Mutating an antibody Fv against a putative metal-binding protein

The target is a putative metal-binding domain-containing protein from Oxalobacteraceae.

Target sequence: MMLRKLSSALAAIFARSAAANPKIACFHCGERVRQKRVVQVVFDGVCRDVCCHGCAAILSTVEQLGQSKQYLAQKQQLD

Starting Fv, with VH and VL each numbered sequentially: VH: QVQLVQSGAEVKKPGASVKVSCKASGYNFRVYTIGWFRQAPGQGLEWIGDILIVVGHPNYNEIFKGKATMTADTSTNTAYMELSSLRSEDTAVYYCSRSLYDDPPEYWGQGTLVTVSS VL: DIQMTQRPDSLSASVGDRVTMSCKSSQSLYSSTYGKNRLTWYQQKPGQPPKLLIYWASTRASGVPDRFSGSGSGTDFTFTISSLQPEDIATYYCQNNRPGSYTFGQGTKVEIK

This is the structural model for those sequences.
């Protein structure tokens, strides 16, 4: 009885924690990170979530090169 | 595990060209940048340039513009660096490396010795 | 271009000694965007590619022992091995990691007495 009550309480705590700070996939590299730790970058007119400034810099560079549509087309083929 | 395997040693005469390959495995090749460096005997490292694989866009050290050409083939997960108009001063070990654009390289190829002699 | 100067060119020390070397850049490596300095330290043994040890001046790379540390800011940086081990015989390079620059110091060779 005691163990099942603790297990249920722990499960509820974990569910609330996951809902408050879910993991999301980096738009560029696919690495999953907590939502509060993401870096945001506008790419092709849309705010994209990435895992780090390195991935943000890659997206910004692709856009500066005028190749955002090529990037998106290739990404769709690989997904 | 991440691996970068480079082509074998080359011996060239002045004025020739050399093309060094770097075959990547163990990760998503398109996601990262491949950088190229060289190290002359008894000396430190020198950056040649890097290539943004996802769109095939190279960035060259100004010293190497017109001399180095970097390309990539995503169907074979292989990056290439060609050096033209070779001189004896181009004798070095050439390295490829993997990094995210803004990060230092953490994985390196084994190196390719290019010897330029008469 | 940013020049990187390391001192000393070489040093010799006993196992267990604290080893310190310096790296100076001709321009500041501070990034206001990241609040950190774009300075990297590598270890290189003969016949091997460089191994990343320290980045952002003081952050150890994954799997690097805590005897290796980096410090400094702006133009003046220090790399320290707190207790030299036999496997630490190598040449150590600092690198300016500013985009488009990526210049290296000439290296500091570390030997065991």
């Amino acid at each position: 009885m005691m163990l099942r009550k603790l297990s249920s309480a722990l499960a509820a705590i974990f569910a609330r924690s996951a809902a408050a700070n879910p993991k999301i996939a980096c738009f560029h590299c696919g690495e999953r990170v907590r939502q509060k730790r993401v870096v945001q970058v506008v790419f092709d007119g849309v705010c994209r979530d990435v895992c780090c400034h390195g991935c943000a810099a890659i997206l910004s560079t692709v856009e500066q090169l005028g190749q955002s549509k090529q990037y998106l087309a290739q990404k769709q083929q690989l997904d | 595990q991440v691996q970068l395997v480079q082509s074998g040693a080359e011996v060239k005469k002045p004025g020739a060209s050399v093309k060094v390959s770097c075959k990547a495995s163990g990760y998503n090749f398109r996601v990262y940048t491949i950088g190229w460096f060289r190290q002359a005997p008894g000396q430190g490292l020198e950056w040649i340039g890097d290539i943004l694989i996802v769109v095939g866009h190279p960035n060259y050290n100004e010293i190497f513009k017109g001399k180095a050409t970097m390309t990539a083939d995503t169907s074979t997960n292989t990056a290439y660096m060609e050096l033209s108009s070779l001189r004896s001063e181009d004798t070095a070990v050439y390295y490829c490396s993997r990094s995210l654009y803004d990060d230092p390289p953490e994985y390196w190829g084994q190196g390719t010795l290019v010897t330029v002699s008469s | 271009d940013i020049q990187m100067t390391q001192r000393p060119d070489s040093l010799s020390a006993s196992v267990g000694d604290r080893v310190t070397m310096s790296c100076k850049s001709s321009q500041s490596l501070y990034s206001s965007t990241y609040g950190k300095n774009r300075l990297t330290w590598y270890q290189q043994k003969p016949g091997q590619p460089p191994k990343l040890l320290i980045y952002w001046a003081s952050t150890r790379a994954s799997g690097v022992p805590d005897r290796f540390s980096g410090s400094g800011s702006g133009t003046d940086f220090t790399f320290t091995i707190s207790s030299l081990q036999p496997e630490d015989i190598a040449t150590y390079y600092c690198q300016n990691n500013r985009p488009g620059s990526y210049t290296f110091g000439q290296g500091t060779k570390v030997e065991i007495k």

All structures and changes in binding described here are a model's predictions, not measurements.

1. The first trial combines VH Leu52Gly, His57Arg and Asp102Ser. In CDR-H2, Leu52 rests on target Ile58 and Thr61 and His57 on target Leu65, while Asp102 in CDR-H3 only grazes target Gly54. Predicted affinity falls sharply, and the model cannot place the Fv reliably. Stripping the leucine side chain from a hydrophobic helix face is a plausible cause, but the three effects cannot be separated. The starting Fv remains the working design.

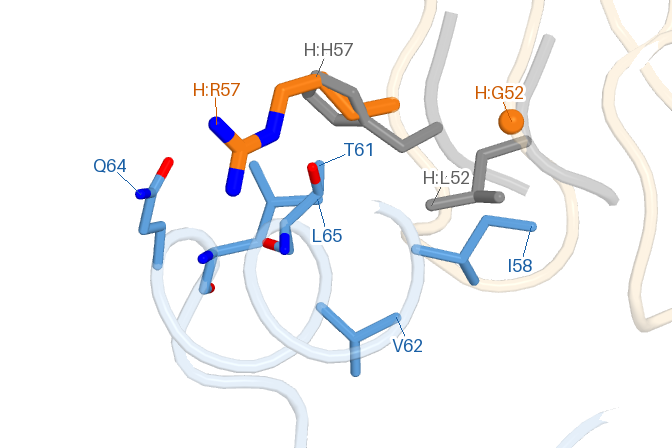
VH Leu52Gly and His57Arg are overlaid on the earlier pose, with old side chains gray, new ones orange, and target residues, including Ile58, Thr61 and Leu65, blue. In every panel, a dashed line is a polar contact in that particular model; the description keeps to bonds found in a majority of the models.

2. VH Leu100Tyr replaces a CDR-H3 leucine that lies against target Cys55. By the model, this variant is much less likely to bind, and no dependable pose emerges. The space beside the target helix may fit a leucine but not a longer, rigid ring with a polar tip.

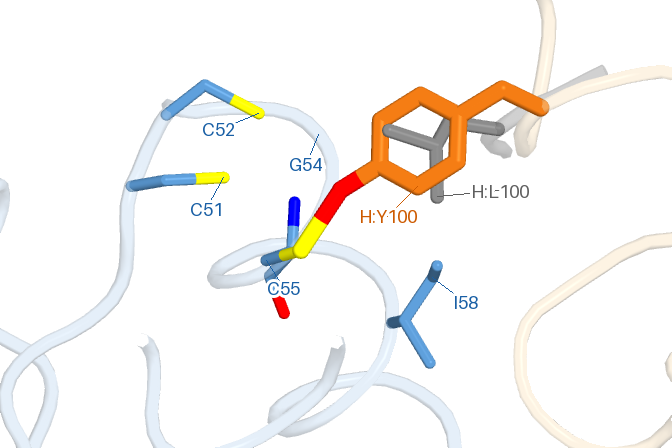
VH Leu100Tyr is shown near target Cys52, Gly54, Cys55 and Ile58.

3. VH Val54Leu lengthens a CDR-H2 side chain that touches target Tyr71. Predicted affinity falls, and the pose becomes too uncertain to assign contacts. Both residues are hydrophobic, so size or shape is the likely difficulty.

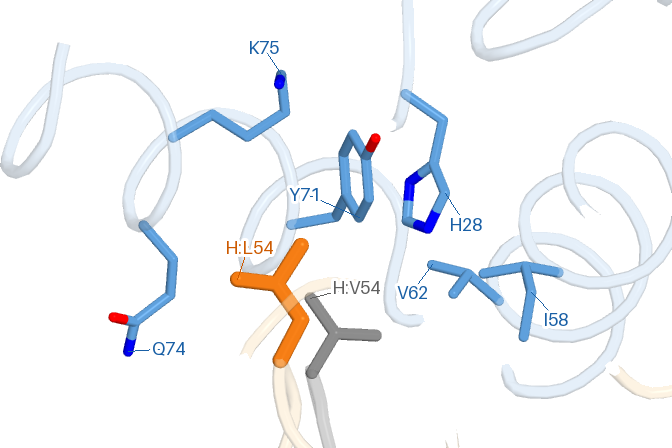
VH Val54Leu appears with target His28, Ile58, Val62 and Tyr71.

4. This trial makes VH Arg30Gln, Val54Tyr and Tyr101Asn together. Arg30 in CDR-H1 meets target Leu78, Val54 meets target Tyr71, and Tyr101 in CDR-H3 covers target Ala57 and Ile58. Predicted affinity falls steeply, leaving no trustworthy complex. Crowding at VH 54 and lost aromatic surface at VH 101 could both contribute, though the trial isolates neither.

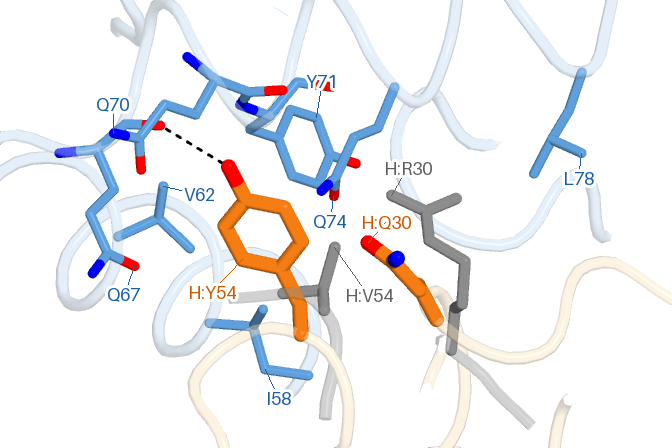
VH Val54Tyr and Arg30Gln are drawn with target Val62, Tyr71, Gln74 and Leu78.

5. VH Val54Pro puts a proline in place of the valine beside target Tyr71. The variant is more likely to bind, by the model. Proline keeps that contact and also reaches target His28. Its compact ring probably fits between these aromatic side chains, and its restricted backbone may steady CDR-H2. This becomes the working design.

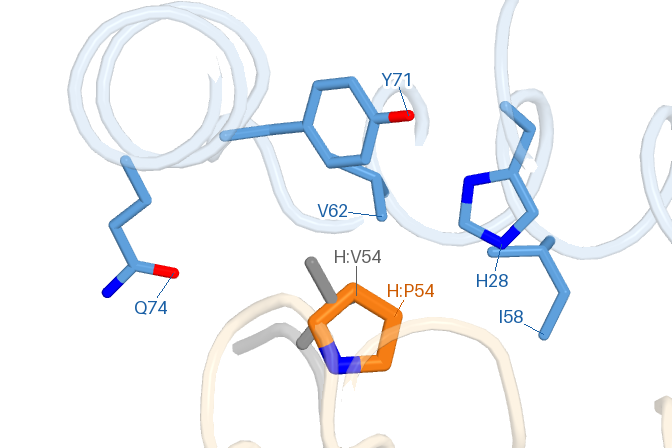
VH Val54Pro is shown among target His28, Ile58, Val62 and Tyr71.

6. VH Pro54Lys exchanges that proline, which touches target His28 and Tyr71, for a long, positively charged residue. Predicted affinity drops far below that of the working design, and the model finds no convincing pose. Together with the leucine result, this suggests a confined, largely nonpolar site. Proline stays.

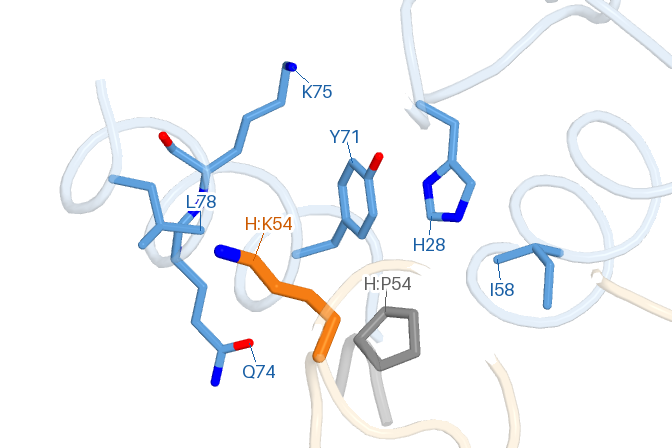
VH Pro54Lys is overlaid on the earlier pose near target His28, Tyr71, Gln74 and Lys75.

7. VL Ser31Asp adds a negative charge in CDR-L1, where the serine has no persistent contact with the target. Predicted affinity rises. The aspartate has no lasting contact either, but elsewhere VH Tyr101 gains a hydrogen bond to target Thr61. Local contacts do not explain the gain, which may reflect a small shift in pose or longer-range electrostatics. The mutation joins the working design.

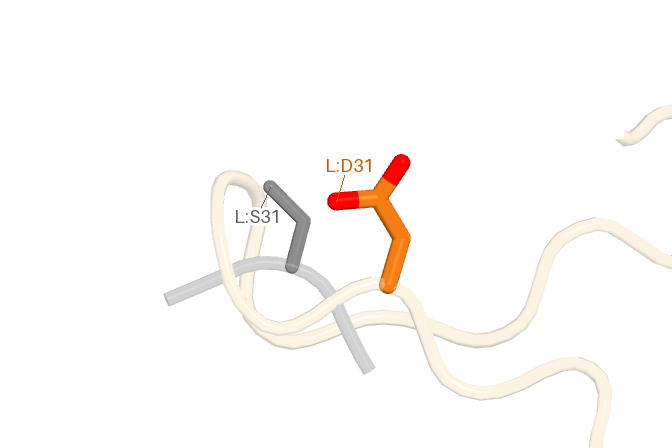
VL Ser31Asp is shown with no target residue near enough to draw.

8. VH Leu52Tyr and His57Lys are combined with VL Tyr34Phe. In the working design, the old residues touch target Ile58, Leu65 and His53, respectively. The model makes this variant far less likely to bind and cannot settle on its placement. The VL mutation removes only a hydroxyl, so the added bulk and charge in CDR-H2 seem likelier causes, although that remains an inference.

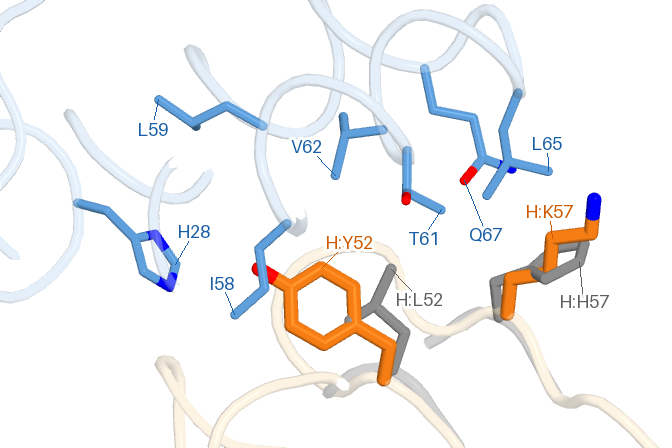
VH Leu52Tyr and His57Lys are overlaid on the earlier pose beside target Ile58, Thr61, Val62 and Leu65.

9. VH Leu52Phe changes only the leucine resting on target Ile58. Predicted affinity falls a long way, again without a reliable pose. Hydrophobicity alone appears insufficient here: a broad, flat ring may not nest against the helix as a branched aliphatic side chain does. The same could apply to tyrosine in trial 8.

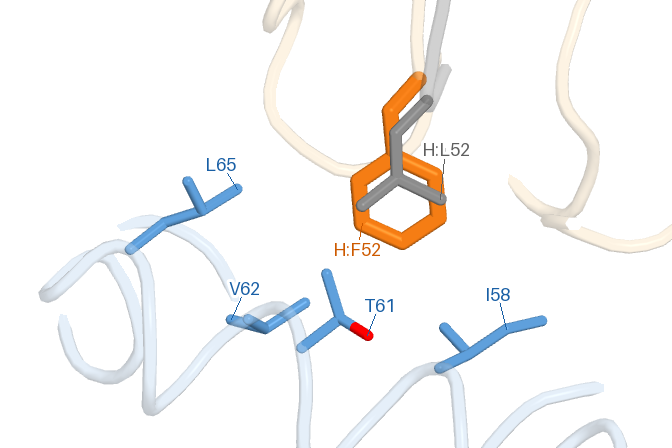
VH Leu52Phe appears beside target Ile58, Thr61, Val62 and Leu65.

10. VH Arg30Tyr replaces the arginine lying against target Leu78. Predicted affinity is about unchanged. The tyrosine contacts target Tyr71, Gln74, Lys75 and Leu78 and forms a hydrogen bond to the backbone of Tyr71. VH Leu52 also gains contact with target Thr61, but VH Val55 loses a backbone hydrogen bond to target Gln70. The gains and the loss may cancel, and the working design keeps arginine.

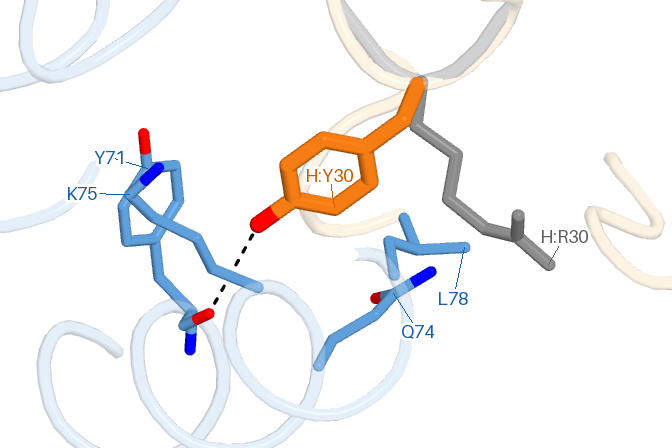
VH Arg30Tyr is drawn with target Tyr71, Gln74, Lys75 and Leu78.

11. VL Tyr34Asn swaps the CDR-L1 ring that touches target His53 for a small amide. By the model, the variant is about as likely to bind as the working design. Asparagine makes no consistent contact with the target, which suggests that the tyrosine's contact contributes little. The mutation is not carried forward.

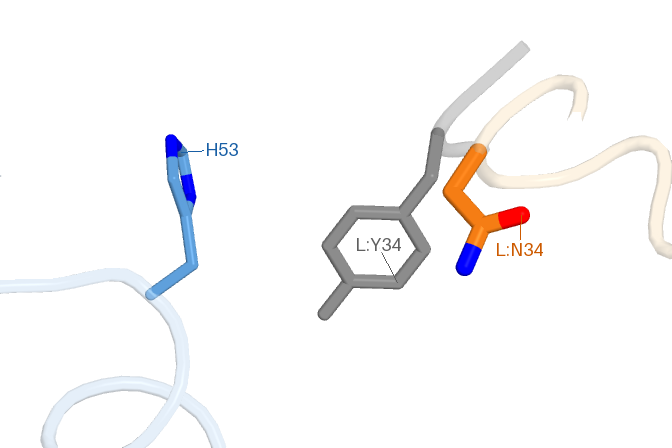
VL Tyr34Asn is shown with target His53.

12. VH Val31Tyr enlarges a CDR-H1 residue that makes a backbone hydrogen bond to target His28 and leans on target Cys29, both in a loop. Predicted affinity falls sharply. Yet tyrosine preserves both interactions and adds packing against His28, so the contacts do not explain the loss. Accommodating the large ring might strain the surrounding loops.

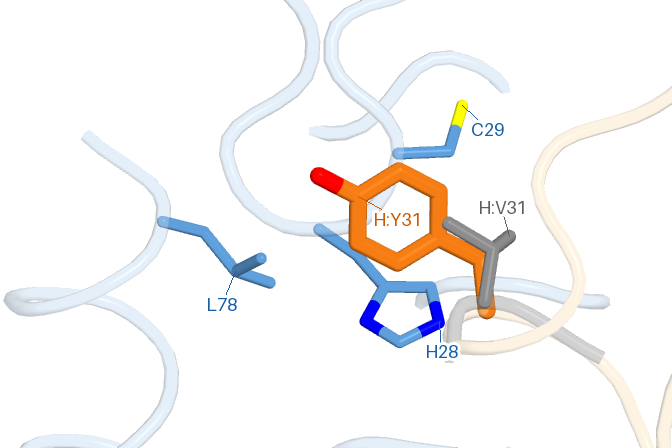
VH Val31Tyr appears with target His28, Cys29 and Leu78.

13. This trial combines VH Asp102Ile and Pro105Leu with VL Tyr34Ile. Neither CDR-H3 residue holds a steady contact with the target, while the VL tyrosine touches target His53. The variant is more likely to bind, by the model. VH Ile102 now lies against target His53 and Ala57, VL Ile34 retains the His53 contact, and VH Leu105 stays out of steady contact. Elsewhere, VH Val31 gains packing against target His28, and VH Tyr101 loses its hydrogen bond to target Thr61. Trading a carboxylate for a hydrocarbon beside the helix plausibly helps, but no single mutation can take the credit. All three enter the working design.

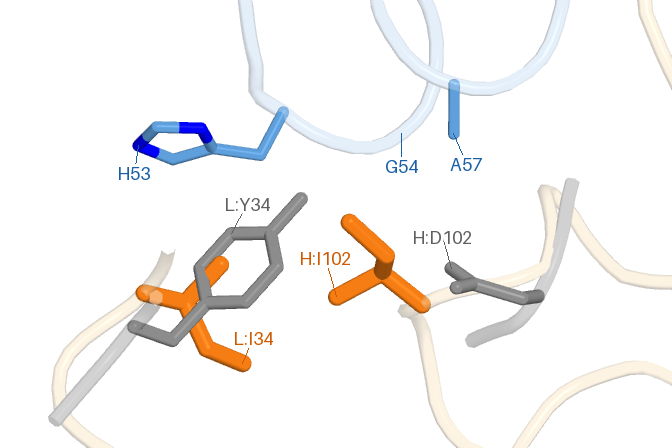
VH Asp102Ile and VL Tyr34Ile are shown near target His53, Gly54 and Ala57, with the old binder overlaid on the new pose.

14. VH Val31Ser alters the valine that now touches target His28 and Cys29 and makes a backbone hydrogen bond to His28. Predicted affinity falls. Serine keeps the same contacts, so they offer no direct explanation, though it presents less nonpolar surface. With tyrosine also disfavored, a modest hydrophobic side chain seems to suit this position, and valine stays.

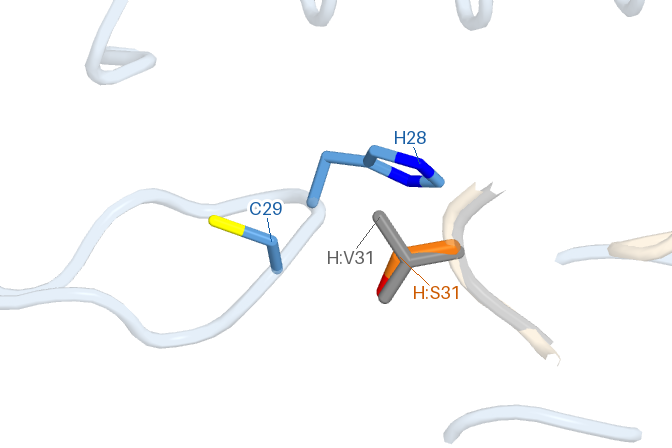
VH Val31Ser is drawn beside target His28 and Cys29.

15. VH Tyr101Asn, this time alone, removes the ring that spans target Ala57, Ile58 and Thr61. The model finds the variant less likely to bind. Asparagine still touches target Ala57 and Ile58 and forms hydrogen bonds to the Ala57 backbone and to Thr61, which VH Leu52 now also touches. Polar groups must give up water to form such bonds, so they may not repay the loss of a broad aromatic surface.

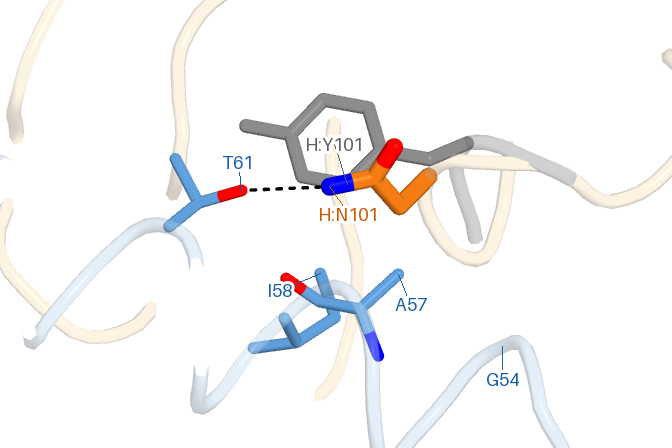
VH Tyr101Asn is shown with target Gly54, Ala57, Ile58 and Thr61.

16. VH Pro54Val and Ile102Asp restore starting residues, alongside VH Pro58Thr. Pro54 touches target His28 and Tyr71, Ile102 touches target His53 and Ala57, and Pro58 has no regular partner on the target. Predicted affinity falls steeply. VH Val54 keeps only target Tyr71, VH Asp102 merely brushes target His53 and Gly54, and VH Thr58 gains no stable contact. VH Val55 also loses its packing against target Gln70 and Tyr71 and its backbone hydrogen bond to Gln70. The loss agrees with trials 5 and 13, though the threonine may contribute by reshaping CDR-H2.

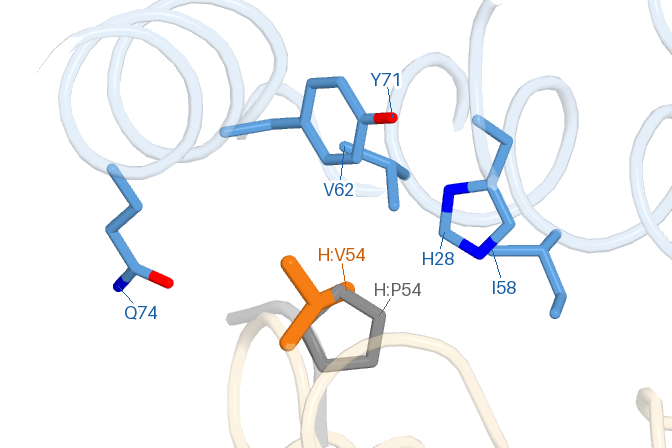
VH Pro54Val appears among target His28, Ile58, Val62 and Tyr71.

17. VH Val55Gln changes a CDR-H2 valine nestled among target Val62, Gln67, Gln70 and Tyr71, with a backbone hydrogen bond to Gln70. By the model, binding becomes much less likely, and no credible pose remains. A longer, polar side chain probably fits poorly in this snug recess.

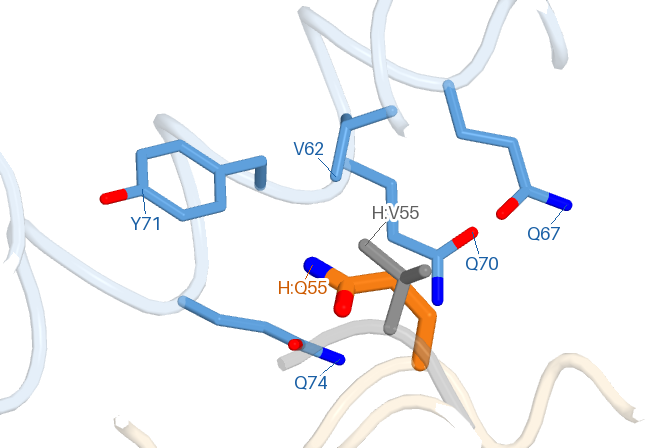
VH Val55Gln is overlaid on the earlier pose near target Val62, Gln67, Gln70 and Tyr71.

18. VH Pro54Asp places a short, negatively charged residue where proline meets target His28 and Tyr71. Predicted affinity falls sharply, and the Fv's position becomes uncertain. Since lysine fares similarly, the likely costs are burying a charge of either sign and giving up proline's compact fit.

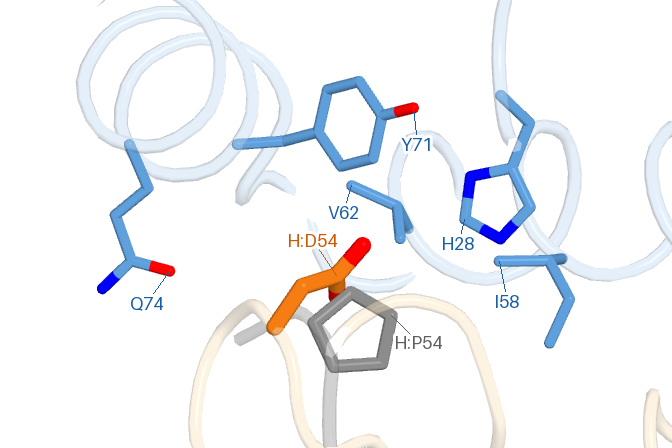
VH Pro54Asp is drawn with target His28, Ile58, Val62 and Tyr71.

The best design overall is the working design from trial 13, whose predicted affinity is far above that of the start and whose interface is modelled with confidence. It carries VH Val54Pro, Asp102Ile and Pro105Leu, with VL Ser31Asp and Tyr34Ile.

Final Fv: VH: QVQLVQSGAEVKKPGASVKVSCKASGYNFRVYTIGWFRQAPGQGLEWIGDILIPVGHPNYNEIFKGKATMTADTSTNTAYMELSSLRSEDTAVYYCSRSLYIDPLEYWGQGTLVTVSS VL: DIQMTQRPDSLSASVGDRVTMSCKSSQSLYDSTIGKNRLTWYQQKPGQPPKLLIYWASTRASGVPDRFSGSGSGTDFTFTISSLQPEDIATYYCQNNRPGSYTFGQGTKVEIK

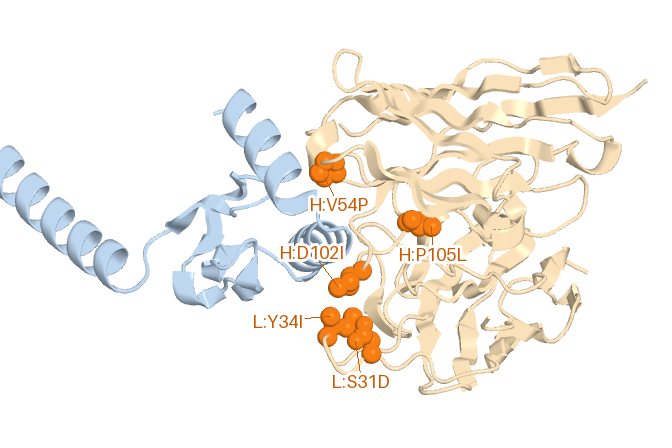
The final complex shows the target in pale blue and the binder in pale orange, with side chains that differ from the start as orange spheres.

Against this target, the predictions favor closely fitted, mostly nonpolar side chains from VH. In CDR-H2, they favor leucine at 52 on target Ile58, proline at 54 against target His28 and Tyr71, and valine at 55 in the recess around target Val62 and Tyr71. VH His57 covers target Leu65, though it is never varied alone. In CDR-H3, leucine at 100, tyrosine at 101 and probably isoleucine at 102 suit the target helix from His53 to Thr61. In CDR-H1, valine at 31 suits the target loop at His28 and Cys29. VH 30 and VL 34 are more tolerant, and aspartate at VL 31 is favored without steady contact.

The predictions argue against aromatic rings at VH 31, 52 and 100, extra length or charge at VH 54, and polar replacements such as serine at VH 31, glutamine at VH 55 or asparagine at VH 101. Extra contacts or hydrogen bonds do not by themselves raise predicted affinity, and the size and shape of each side chain appear to matter more.